# Fitting an antibody Fv to an AraC-type DNA-binding domain protein

The site poses a problem of mixed chemistry: nonpolar helix surfaces lie among acidic side chains and polar loops, so a binder has to cover hydrocarbon while leaving charged groups with partners or access to water. The target is an AraC-type DNA-binding domain-containing protein from Vibrionales, and the sequence may represent just one domain.

Target sequence: MNYAIEFHDANYPFLNVAARKKALKHSLLSVVEGLALIKLGKHEYAIEPGQHFWIPQGCLSALTFLPNTRVTRCAFSVRLTDVFPQQAGYVEPSALLSALIEKLVTTKARSEHQLNLLAVVRHEVLTLKPALTRSALTDSINQWTPGCESRVSIELCLVLTMREARKMKLSGKKQSEIVAKLFDNNLGEYEQLCFLVFGEAL

Starting Fv: VH: EVQLVESGGGLVQPGGSLRLSCAASGFTYSDNGIHWVRQAPGKGLEWVASIIPAYGLTYYADSVKGRFTISADTSKNTAYLQMNSLRAEDTAVYYCARYEYDPDDPNIVRFYWGQGTLVTVSS VL: DIQMTQSPSSLSASVGDRVTITCRASQSISRYFAWYQQKPGKAPKLLIYSATYLQSGVPSRFSGSRSGTDFTLTISSLQPEDFATYYCQQLSFMLLTFGQGTKVEIK

A model of the two together, with the target as the first chain:
Amino acid sequence: MNYAIEFHDANYPFLNVAARKKALKHSLLSVVEGLALIKLGKHEYAIEPGQHFWIPQGCLSALTFLPNTRVTRCAFSVRLTDVFPQQAGYVEPSALLSALIEKLVTTKARSEHQLNLLAVVRHEVLTLKPALTRSALTDSINQWTPGCESRVSIELCLVLTMREARKMKLSGKKQSEIVAKLFDNNLGEYEQLCFLVFGEAL
Amino acid sequence: EVQLVESGGGLVQPGGSLRLSCAASGFTYSDNGIHWVRQAPGKGLEWVASIIPAYGLTYYADSVKGRFTISADTSKNTAYLQMNSLRAEDTAVYYCARYEYDPDDPNIVRFYWGQGTLVTVSS
Amino acid sequence: DIQMTQSPSSLSASVGDRVTITCRASQSISRYFAWYQQKPGKAPKLLIYSATYLQSGVPSRFSGSRSGTDFTLTISSLQPEDFATYYCQQLSFMLLTFGQGTKVEIK
């Protein structure tokens, strides 16, 4: 009963790169720790700790969660008759919605208490006003390319380079080609970074 | 003013352990990479280990992998190097080094170094 | 394979000489590059950061340049206090790489 609204608290110790796909449910994504990136069309948006992002059902997006990232997500079934916000974007939760999200983290899953809290969340999200804004970090990420002088931190550059390596691997490129292009032929560094960043060999 | 202060060096027997500390002050960014570098007597500089606290990433030189552990406590602005199974060839001055971004141009990076702490591994 | 080839390993020079020290990266990509001066018993002292920027308090006779994978430290007119060992440094993500050093001695 009441699978129409779900709450998830997820930890990403390793880089997690989701394929581009249409959202099956409306969701409110909140970053507690770390960094999440959402690619919408030709632009990628950074979601930083304390930020909240609305993803409507049918939204075509690709999500990346950087290592050591913790997020919460409220997901809303399309079976709900409410008129949810139709645009993707950053949102400013009410004081009540913010408190509800915090309380849900420590609330027993599938309890009567959780169901009551989620019922209030359902109402609170209807008035959200999603907007796409560009922080300096978002702009820097959109301008980033492998191997060039970078406006992103050394730390972020590392993770974005590893994501590019994964993309090359999935497109059929050989390991030697990836290592030559992205790691100056340092196979040892590449192999260690794969284990550290992805938790496994690519 | 940016400062790094290493401590915890000393004389230890082969097979022994030491824990080095690197206390940082004056840095704007607590999550920047922290590096341990050593210099054996009469030798050049050798990288030992790195940590990126922002992502919980650690990386080690092959010569110390499995024996040394780097960690950081960002609430205390302190990094640590736990050195186990010490060998004579680990005898060196150990420096910590940490970079900072220029406040006006984030593409400009500058490393700061501590004064070093001496580790002597000898019977 | 990331290696820093620094040359020469040592040199003898007189006060007033122009001194050039080179480092060559084995790869074409450098995320960060610096030059250090070290005197016996002291930590390395930063001279040049991000390949070409002069550190505050370092005399203008020191300069750094880059051409592809070749990095150069120049001392335009050597002074008595410049007799020391010089190291280059590169950062590749988490890996610091150092040149083997160049000892500058009195002729």

Every structure and binding effect described here is inferred by computation, and none is observed experimentally. HC and LC mark the antibody's heavy and light chains, numbered sequentially along each chain; residues without a chain label belong to the target. Each round is compared with the parent sequence, the best design up to that point.

## Round 1: HC N32R and HC A54E

HC N32, in CDR-H1, grazes E155, while HC A54, in CDR-H2, lies at the edge of P67 and N68. Predicted affinity is much lower with the two mutations. The variant has no reliable pose, so neither the added positive charge nor the added negative charge can be singled out.

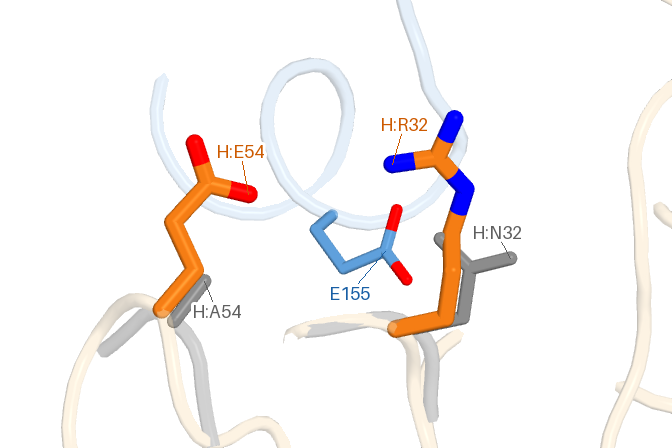
HC A54E and HC N32R near E155, with old side chains in gray, new ones in orange and target residues in blue. Only one of the repeated predictions is pictured each time, with dashes for its possible hydrogen bonds; the description keeps to bonds found in a majority of the models.

## Round 2: LC Q27R and LC S92Y

LC Q27, in CDR-L1, rests against D184, and LC S92, in CDR-L3, hydrogen-bonds to E189. This pair also gives much lower predicted affinity, again without a trustworthy pose. Arginine beside aspartate looks reasonable, but tyrosine may fit poorly in the serine's place; the two effects cannot be separated.

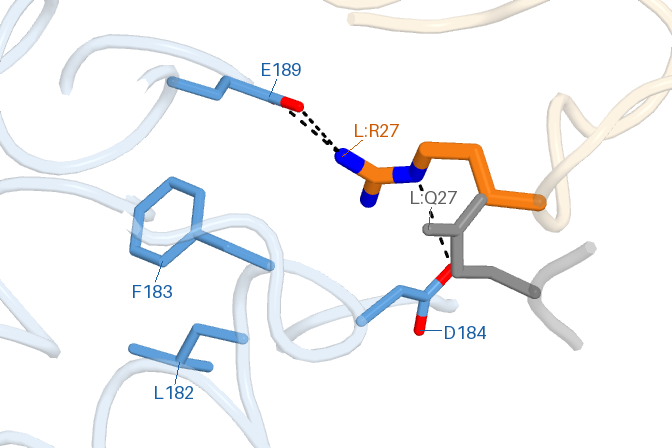
LC Q27R with L182, F183, D184 and E189.

## Round 3: LC R31K

LC R31, in CDR-L1, has no persistent target contact. With lysine there, predicted affinity is essentially unchanged. LC K31 hydrogen-bonds to the S150 backbone while LC Q27 loses its packing on D184, changes that may offset each other. The starting design remains the parent sequence.

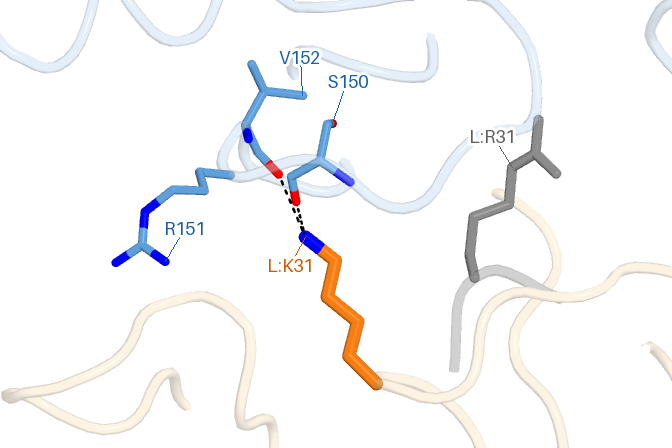
LC R31K beside S150, R151 and V152, with the old binder overlaid on the new pose.

## Round 4: HC Y101V

HC Y101, in CDR-H3, lies against S153 and hydrogen-bonds to both E155 and the I154 backbone. Valine leaves predicted affinity much lower. No dependable pose emerges, but a short side chain without a hydroxyl presumably cannot replace the tyrosine's reach and polar contacts.

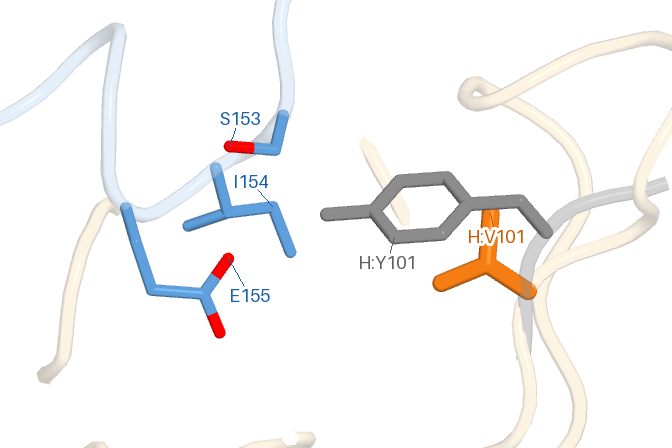
HC Y101V with S153, I154 and E155.

## Round 5: HC N32R and HC N107R

HC N32 only brushes E155, and HC N107, in CDR-H3, does the same at S150 and R151. Predicted affinity is higher, and this variant becomes the parent sequence.

HC R32 now packs against E155, and HC R107 against S150 and R151. The longer side chains may cover enough surface to outweigh the like charges of HC R107 and R151, though neither mutation is isolated. Since HC N32R is acceptable here, suspicion for round 1 shifts toward HC A54E.

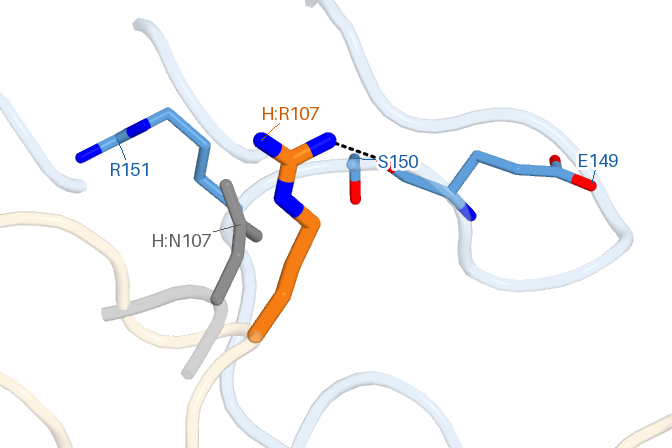
HC N107R with E149, S150 and R151.

## Round 6: HC Y55W and HC G56R

In CDR-H2, HC Y55 covers L66, P67, E155 and V159, while HC G56 skims N68. The result is lower predicted affinity.

HC W55 keeps the tyrosine's partners except P67, and HC R56 packs and hydrogen-bonds with N68. Elsewhere, HC P106 gains V152 and S153 and LC R31 gains C157, but HC R32 leaves E155. The larger ring may fit less well, or the loop may need glycine's flexibility.

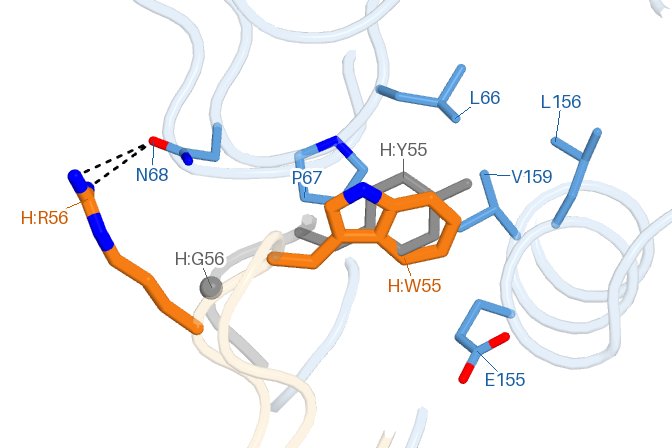
HC Y55W and HC G56R with L66, P67, N68, E155 and V159.

## Round 7: HC Y55T and HC P106M

HC Y55 again starts against L66, P67, E155 and V159; HC P106, in CDR-H3, rests on R151. The variant's predicted affinity is much lower, and its pose is uncertain. Threonine offers far less surface than tyrosine, and methionine removes proline's backbone constraint. Either could be responsible.

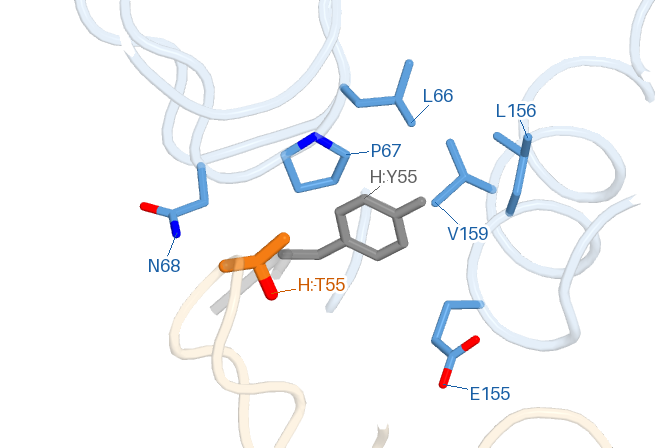
HC Y55T near L66, P67, E155 and V159, with the variant overlaid on the earlier design's pose.

## Round 8: HC R107S and LC M94Y

HC R107 lies along S150 and R151, and LC M94, in CDR-L3, contacts L158. Together the mutations make predicted affinity much lower.

HC S107 just reaches S150, and LC Y94 sits on L193 instead of L158. HC Y99 and HC V109 both lose I154, and HC R32 loses E155. Shortening the arginine or replacing flexible methionine with a rigid ring may loosen the fit around this helix.

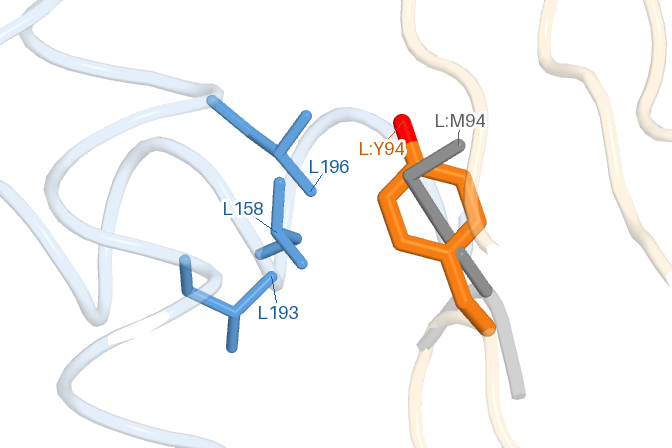
LC M94Y with L158, L193 and L196.

## Round 9: LC R31Y and LC S92R

In the current parent sequence, LC R31 packs against I154 and LC S92 is only marginally in touch with E189. Predicted affinity is much higher, and both mutations are carried forward.

Their direct contacts explain little: LC Y31 grazes E149, and LC R92 grazes I154 and L182. Around them, LC Y32 gains I154, HC P106 gains V152, and LC Q27 hydrogen-bonds to N186. Meanwhile HC R32 and the HC G33 backbone lose E155, and HC Y59 loses its packing on Q192. The benefit may come from a resettled interface, with arginine suiting the acidic surroundings of LC position 92.

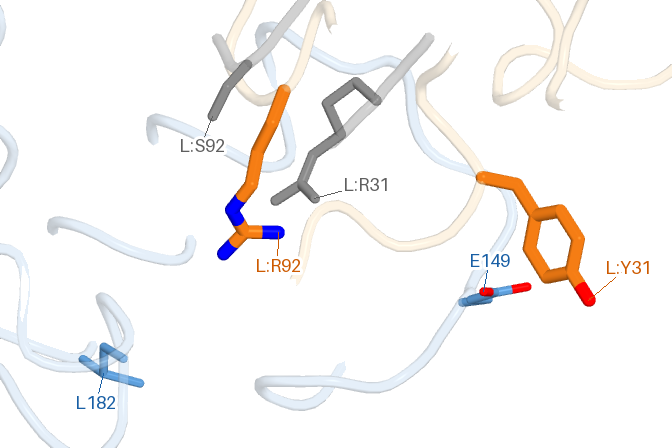
LC R31Y and LC S92R near E149 and L182, with the old binder overlaid on the new pose.

## Round 10: LC Y31K

LC Y31 makes only glancing contact with E149. Lysine in its place gives lower predicted affinity.

LC K31 touches E149 just as lightly. Some earlier heavy-chain contacts return, but HC P106 loses V152, and the hydrogen bonds from the HC P53 backbone to N68 and from HC R107 to the E149 backbone disappear. Given that lysine and arginine were equivalent in round 3, tyrosine probably contributes to the gain in round 9, perhaps indirectly.

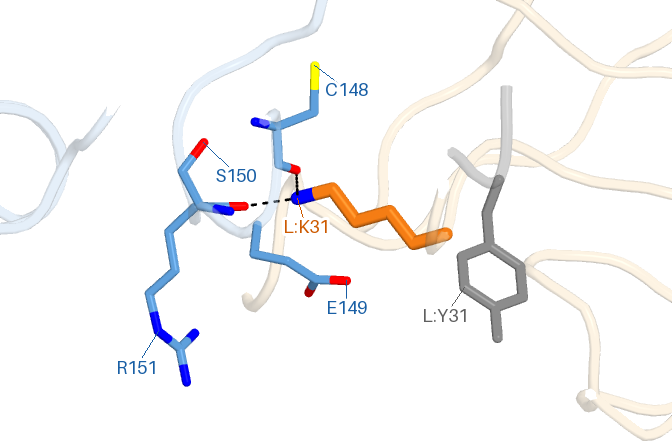
LC Y31K with C148, E149, S150 and R151.

## Round 11: LC F93Y

LC F93, in CDR-L3, nestles among C157, L158, T161, F183 and L193. Adding a hydroxyl makes predicted affinity much lower.

LC Y93 leaves those partners and lies against E189. The hydrogen bonds of HC P53, HC R107 and LC Q27 to N68, E149 and N186, respectively, are also lost. This mostly nonpolar pocket probably lacks room or a partner for the hydroxyl.

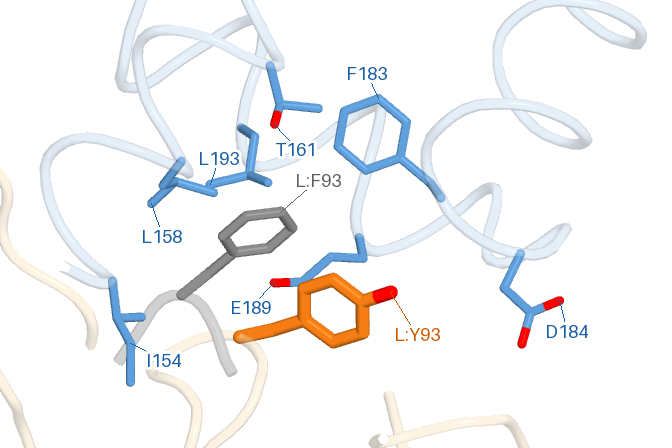
LC F93Y with L158, T161, F183, E189 and L193.

## Round 12: HC L57F

HC L57, in CDR-H2, packs against L196. Predicted affinity is higher with phenylalanine, making this the new parent sequence.

HC F57 keeps L196 and also reaches P67 and V197, so the broader ring likely covers this hydrophobic patch better. LC M94 gains E155. The advantage survives the loss of HC Y55's contact with L66, HC Y99's packing on E155 and HC Y101's hydrogen bond to I154.

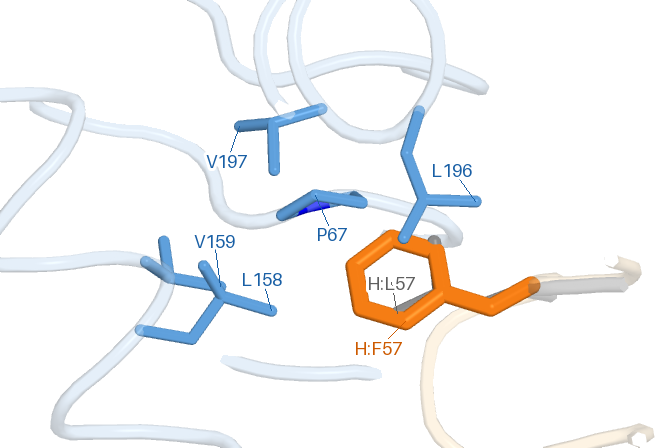
HC L57F with P67, L158, V159, L196 and V197.

## Round 13: HC F57S and HC Y101M

HC F57 spans P67, L196 and V197, while HC Y101 packs on S153 and hydrogen-bonds to E155. Replacing both rings leaves predicted affinity much lower.

The pose shifts: HC S57 hydrogen-bonds to E191, HC M101 meets F14, and HC Y59 loses L196. Rounds 4 and 12 suggest that both rings help hold the Fv in place, though their shares of this loss are unknown.

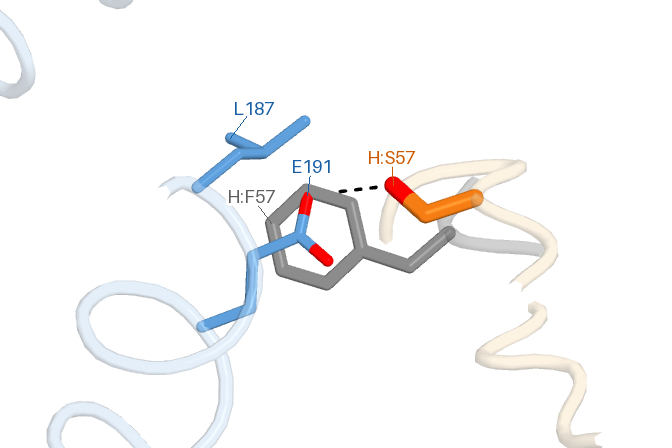
HC F57S near L187 and E191, with the old binder overlaid on the new pose.

## Round 14: HC Y99L and HC P106E

In CDR-H3, HC Y99 hydrogen-bonds to E155, and HC P106 lies across R151, V152 and S153. For this pair, predicted affinity is lower.

HC L99 merely brushes I154. HC E106 packs on S153 and hydrogen-bonds to its backbone, but leaves R151 and V152, and HC R107 loses its hydrogen bond to E149. Gains elsewhere, including the HC G33 backbone bond to E155, apparently do not compensate for losing the hydroxyl, the proline or both.

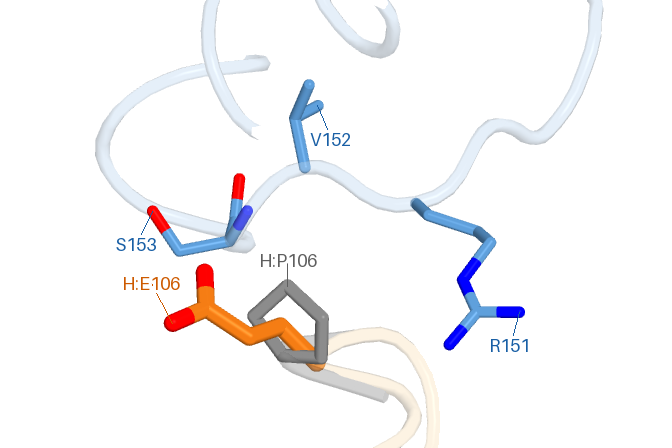
HC P106E with R151, V152 and S153.

## The best design

The round 12 design is the best overall, carrying HC N32R, HC L57F, HC N107R, LC R31Y and LC S92R. Its predicted affinity is much higher than the starting design's, and its interface is modelled with confidence. In this model, HC R107 forms a salt bridge with E149, and LC R92 forms one with E189 while hydrogen-bonding to the L182 backbone.

Final Fv: VH: EVQLVESGGGLVQPGGSLRLSCAASGFTYSDRGIHWVRQAPGKGLEWVASIIPAYGFTYYADSVKGRFTISADTSKNTAYLQMNSLRAEDTAVYYCARYEYDPDDPRIVRFYWGQGTLVTVSS VL: DIQMTQSPSSLSASVGDRVTITCRASQSISYYFAWYQQKPGKAPKLLIYSATYLQSGVPSRFSGSRSGTDFTLTISSLQPEDFATYYCQQLRFMLLTFGQGTKVEIK

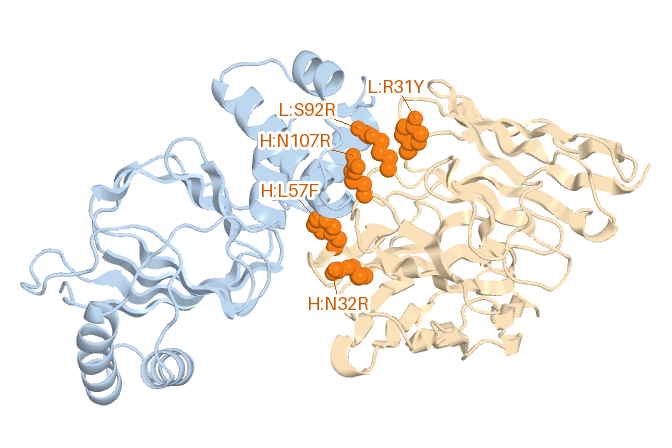
The whole final complex, with the target in pale blue, the binder in pale orange and side chains that differ from the start as orange spheres.

## What this target wants from a binder

The predictions favor phenylalanine on two hydrophobic patches: LC F93 in the pocket around L158 and F183, and HC F57 across P67, L196 and V197. Around E155, they favor tyrosines, with HC Y99 and HC Y101 supplying hydrogen bonds and HC Y55 supplying packing. Tyrosine is also preferred to lysine at LC 31, despite little direct contact.

At the acidic edges, the favored design places arginine at HC 107 and LC 92, and it keeps HC G56, HC P106 and LC M94. These choices, like HC Y55, HC Y99 and HC R32, rest on paired mutations and are less certain.

The clearest things to avoid are a hydroxyl on the ring at LC 93 and a small nonpolar side chain at HC 101. An extra hydrogen bond is not enough to justify a mutation: several variants gain one without any rise in predicted affinity.